User: The target is a LysR-family transcriptional regulator from Heliorestis, possibly just one domain of it, and the binder is an antibody Fv.

Target sequence: MNFNQLKVFCLVAEVKSFSKAAKLAHLTQPAISSQIQSLESTLGATLFTRTSTGVYLTDAGQVAHHYIKKMLLIQEELNDQLRLHDQYLP

Starting heavy and light chains: VH: QVQLKQSGPGLVAPSQSLSITCTVSGFSMEYYLFSWVRQPPGKGLEWLGVIWGDDDTEYNSALKSRLTISKDNSKSQVFLKMNSLQSEDTARYYCASRSLLVYGKNYWGQGTSVTVSA VL: DVLMTQSPLSLPVSLGDQASISCRSSQSLVIGNGYTRLEWYLQKPGQSPKLLIYKVSNRLSGVPNRFSGSGSGTDFTLKISRVEAEDLGVYYCFQSEYPISTFGGGTKLEIK

What is the site like?

Reply: It is mostly helical. Target leucines such as L11, L24 and L73 offer nonpolar surface among the charged K16, K20, K69, E14 and E76, with Y56 on a nearby strand. Numbering runs sequentially along each chain, without an antibody scheme. All structures and binding effects here, however believable, are computed rather than measured.

User: Each round is compared with the best design so far. What does light-chain E97L do?

Reply: It is predicted to be strongly deleterious. E97, in CDR-L3, forms a salt bridge with target K16, which leucine cannot do. The variant has no reliable pose, so blaming the lost charge pair is an inference.

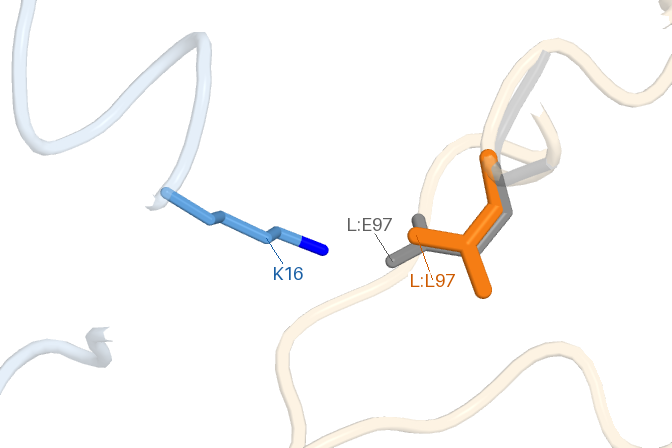
Light-chain E97L overlaid on the earlier pose near target K16, with the old side chain gray, the new one orange and target residues blue. In every panel, a dashed line is a polar contact in that particular model; the description keeps to bonds found in a majority of the models.

User: And heavy-chain L100V?

Reply: Computed binding goes down sharply. L100, in CDR-H3, rests against target L11 and E14. Valine is also nonpolar, but shorter and branched near the backbone, so it may not reach that surface. The model cannot place this variant with confidence.

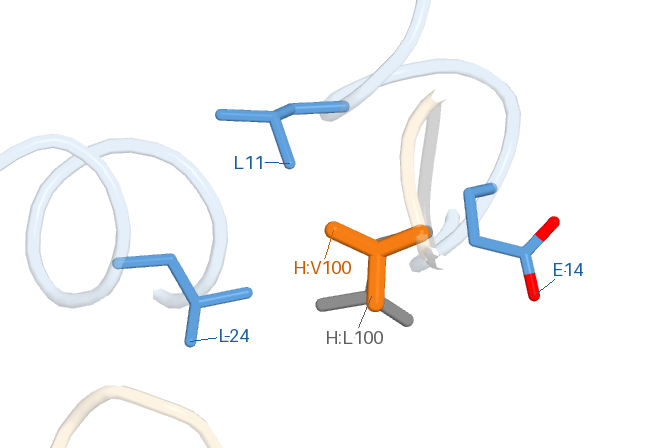
Heavy-chain L100V overlaid on the earlier pose, with target L11, E14 and L24.

User: What about heavy-chain R98Q, in the same loop?

Reply: It is predicted to be neutral. The arginine's salt bridge to target E14 disappears, and glutamine finds no lasting partner. However, light-chain K55 now pairs with E14 and heavy-chain Y103 leans against it, which may compensate. The starting design remains the reference.

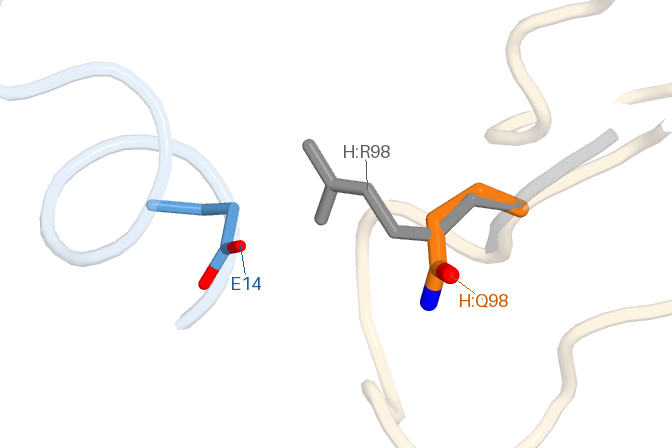
Heavy-chain R98Q beside target E14.

User: How does heavy-chain D54Q + light-chain I31V fare?

Reply: Computed binding is essentially unchanged, so neither is kept. In CDR-H2, D54 pairs with target K20 and touches K23 and L24, whereas Q54 meets H26. In CDR-L1, V31 reaches target Y56, where I31 has no stable contact.

Elsewhere, heavy-chain D56 loses target K20 and heavy-chain L100 loses L11, while CDR-H3 gains contacts with K69, E76 and D80. Gains may offset losses, but the substitutions cannot be judged separately.

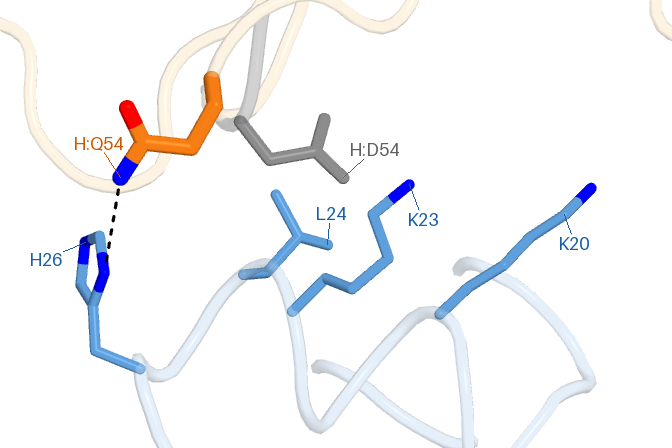
Heavy-chain D54Q with target K20, K23, L24 and H26.

User: And heavy-chain R98L + light-chain G32R?

Reply: This is a much poorer predicted binder, with no dependable pose. Leucine removes the bridge to target E14, and arginine adds bulk and charge where a CDR-L1 glycine grazes target Y56. The tolerance of R98Q suggests that the lost bridge is not the whole explanation, but either substitution could be responsible.

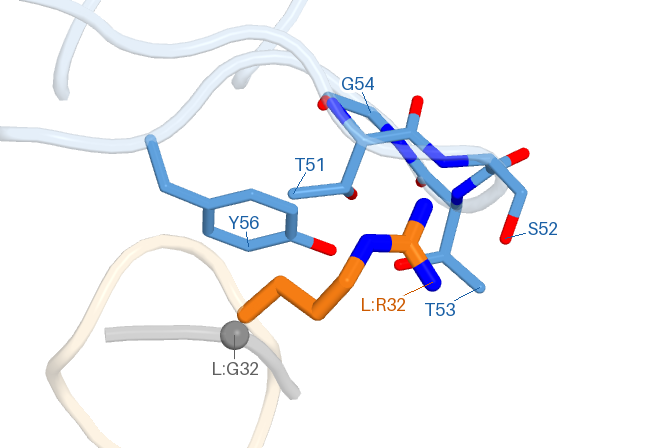
Light-chain G32R overlaid on the earlier pose, with target T51, S52, T53, G54 and Y56.

User: What happens with heavy-chain D54S?

Reply: It is expected to hurt badly, and its placement is uncertain. Serine cannot keep the salt bridge to target K20 and offers less surface to K23 and L24. Glutamine also lacks the charge, so its longer reach or its accompanying light-chain substitution may explain why that variant holds up.

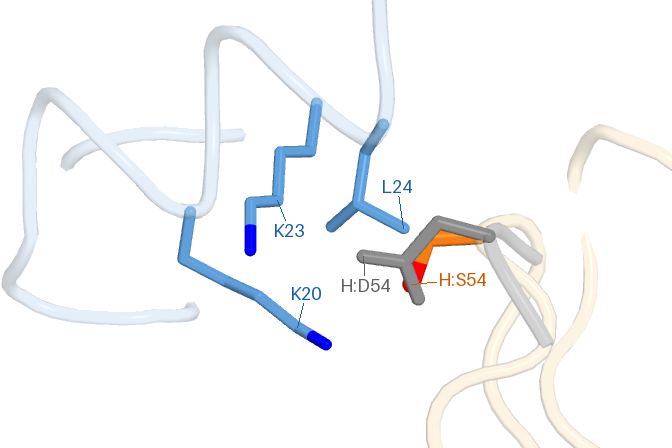
Heavy-chain D54S overlaid on the earlier pose, with target K20, K23 and L24.

User: What does light-chain G32A do?

Reply: It leaves predicted affinity about where it is. Alanine's methyl group turns a glancing contact with target Y56 into a closer one, apparently too small a gain to matter. Glycine stays.

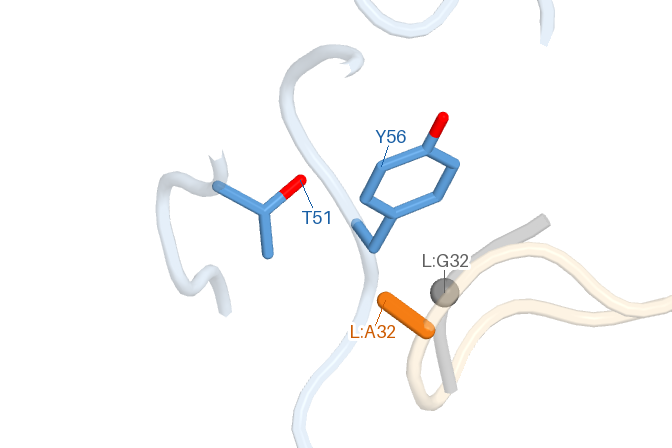
Light-chain G32A with target T51 and Y56.

User: What about heavy-chain Y103D + light-chain Y35L?

Reply: The pair is predicted to be beneficial and becomes the best design so far. In CDR-H3, Y103 hydrogen-bonds to target E14, while D103 lies against K69 and forms a salt bridge with it. That may outweigh bringing a negative charge near E14. In CDR-L1, Y35 brushes target L57 and H65, and L35 instead brushes K16. This round cannot divide the credit.

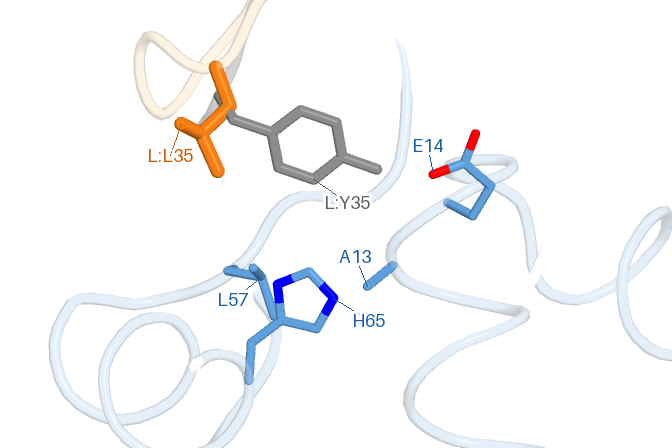
Light-chain Y35L with target A13, E14, L57 and H65.

User: Building on that, heavy-chain V102Y?

Reply: Computed binding goes up, and the substitution is carried forward. Valine in CDR-H3 touches target L72 and L73. Tyrosine keeps both and extends to E76, so its broad ring probably covers more of the helix. Heavy-chain L101 also gains a backbone hydrogen bond to target K69, and light-chain L35 settles against A13.

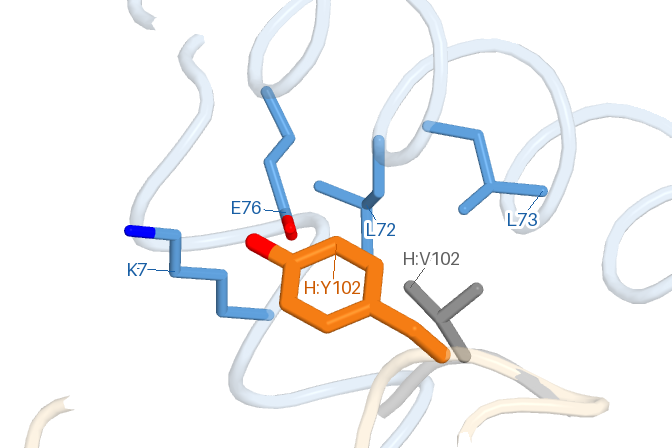
Heavy-chain V102Y with target K7, L72, L73 and E76.

User: And heavy-chain G53F?

Reply: It is expected to reduce affinity greatly. This CDR-H2 glycine skims target L24, whereas phenylalanine contacts H26. The new contact does not explain the drop; perhaps the loop needs glycine's small size or backbone freedom.

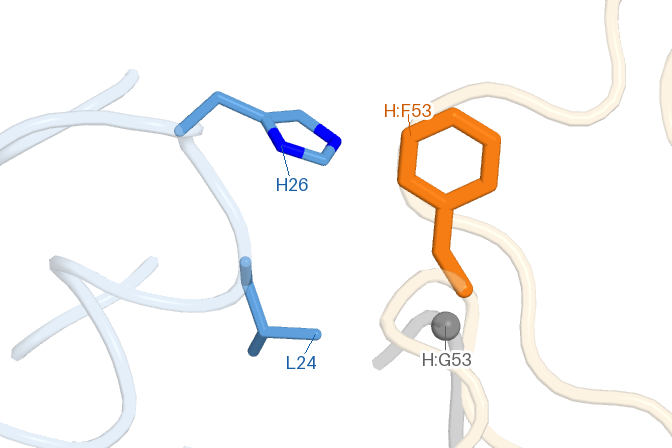
Heavy-chain G53F with target L24 and H26.

User: How does light-chain G32N compare?

Reply: It is expected to neither help nor hurt, and is not kept. Asparagine only grazes target Y56 and L57, while light-chain L35 loses its contact with A13. Like alanine, it seems to fit without adding much.

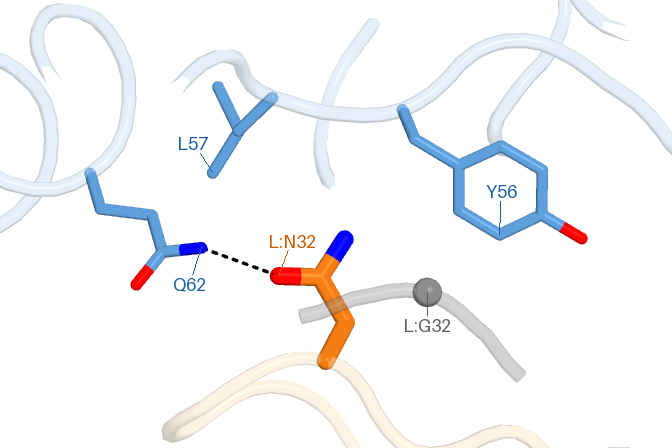
Light-chain G32N, with the old binder overlaid on the new pose, near target Y56, L57 and Q62.

User: What if heavy-chain D103Y restores the tyrosine?

Reply: That gives a poorer predicted binder. Tyrosine still lies against target K69 but cannot form the salt bridge. Removing the like-charge pairing with E14 does not make up for it, nor do new contacts from heavy-chain K105 to target E76 and D80. This isolates a preference for aspartate in the current design, probably for its charge, so D103 stays.

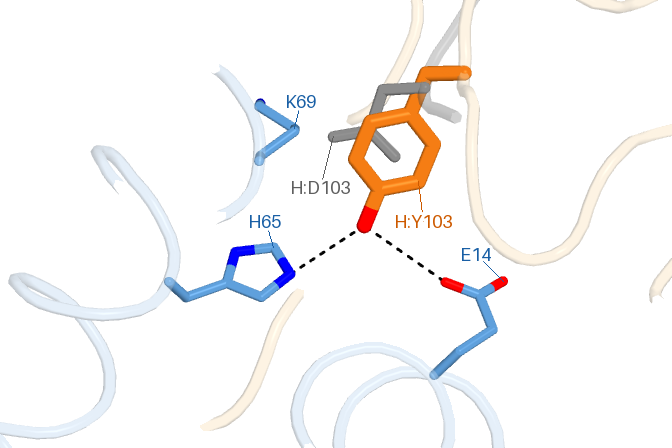
Heavy-chain D103Y with target E14, H65 and K69.

User: And light-chain I31L + E97Q?

Reply: Together they are predicted to be highly deleterious, and no trustworthy pose emerges. I31 by now rests against target Y56, and leucine changes its shape. Glutamine preserves the size of E97 but lacks the charge that pairs with target K16. That fits the E97L result, although I31L may contribute.

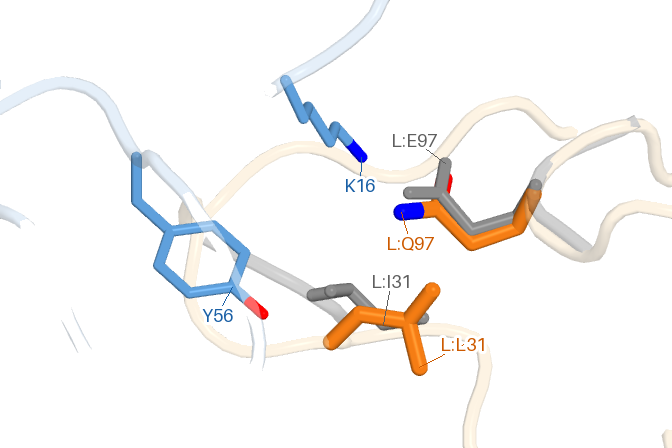
Light-chain I31L + E97Q overlaid on the earlier pose, with target K16 and Y56.

User: What does heavy-chain D103G do?

Reply: Computed binding falls steeply, leaving the pose unresolved. Glycine gives up both the salt bridge and the side-chain contact with target K69, and may loosen the loop. Tyrosine at least keeps the contact, which could explain its smaller penalty.

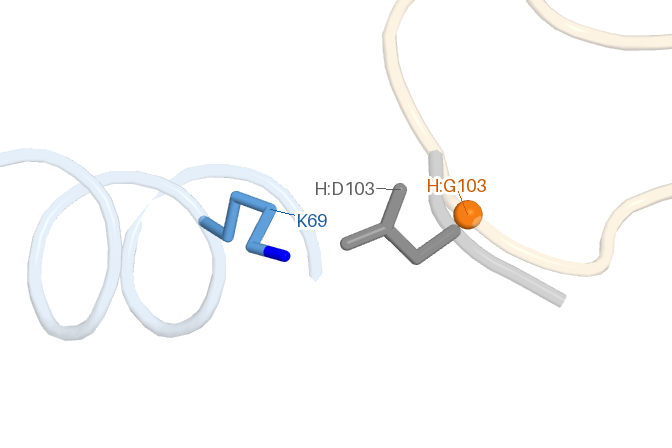
Heavy-chain D103G beside target K69.

User: What about heavy-chain D56Y + light-chain E97F?

Reply: The combination is expected to hurt severely, with no convincing pose. D56, in CDR-H2, pairs with target K20, and E97 with K16. Aromatic rings replace neither charge. Since E97L alone is so costly, this round cannot show how much D56 matters.

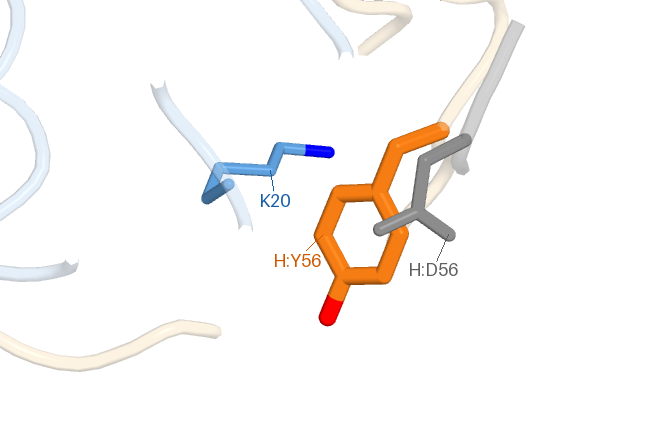
Heavy-chain D56Y overlaid on the earlier pose, beside target K20.

User: And light-chain K55N?

Reply: It is expected to enhance affinity and is kept. K55, in CDR-L2, bridges to target E14 at this stage but also sits near the positive K69. Asparagine makes no persistent target contact, and heavy-chain D103 is no longer close to E14. Relieving these repulsions plausibly outweighs the lost bridge, since heavy-chain R98 and light-chain R37 still pair with E14.

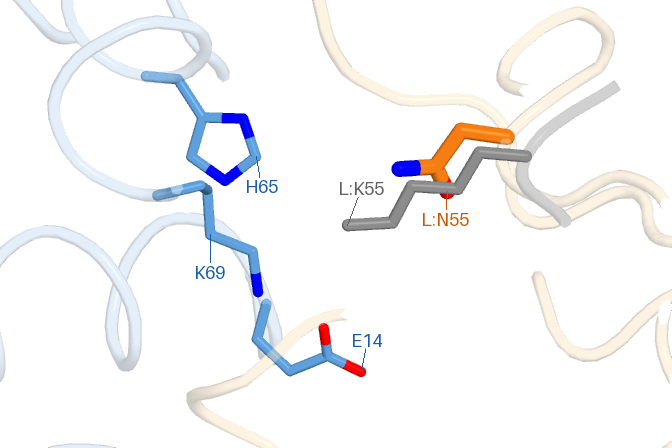
Light-chain K55N with target E14, H65 and K69.

User: Which design is best overall?

Reply: The one with heavy-chain V102Y + Y103D and light-chain Y35L + K55N. It is a far better predicted binder than the start, although its modelled interface is only moderately certain.

Final sequences: VH: QVQLKQSGPGLVAPSQSLSITCTVSGFSMEYYLFSWVRQPPGKGLEWLGVIWGDDDTEYNSALKSRLTISKDNSKSQVFLKMNSLQSEDTARYYCASRSLLYDGKNYWGQGTSVTVSA VL: DVLMTQSPLSLPVSLGDQASISCRSSQSLVIGNGLTRLEWYLQKPGQSPKLLIYNVSNRLSGVPNRFSGSGSGTDFTLKISRVEAEDLGVYYCFQSEYPISTFGGGTKLEIK

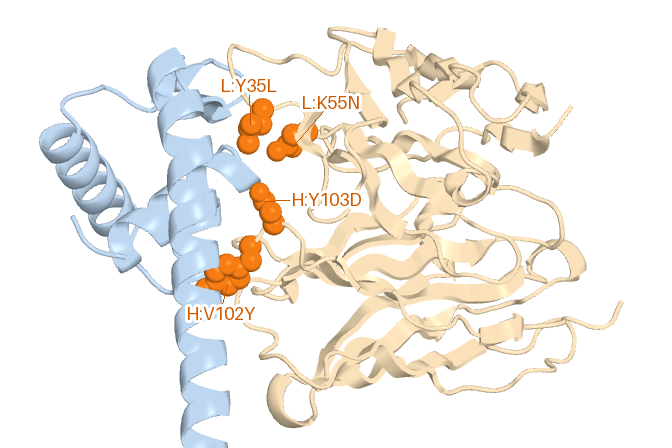
The whole final complex, with the target pale blue, the binder pale orange and side chains that differ from the start as orange spheres.

User: What does this target want from a binder?

Reply: The predictions favor acidic side chains facing the target's lysines: light-chain E97 at K16, heavy-chain D103 at K69, and heavy-chain D54 at K20. Heavy-chain D56 shares K20, though it is never tested alone. The target's acids meet basic partners, with heavy-chain R98 and light-chain R37 at E14 and heavy-chain K105 at E76. Of these, R98 can become glutamine with little predicted effect in the starting design.

For the nonpolar surface, the predictions favor leucine's reach at heavy-chain 100, against target L11, and tyrosine's breadth at heavy-chain 102, across L72 and L73. Heavy-chain Y31, W52 and L101 add modelled contacts but go untested.

They disfavor removing the charge at light-chain 97 or heavy-chain 103, shrinking heavy-chain D54 or L100, and putting a bulky ring at heavy-chain 53. Light-chain 32 tolerates small side chains without gain. At light-chain 55, near target K69, they favor neutral asparagine over lysine, even at the cost of a salt bridge.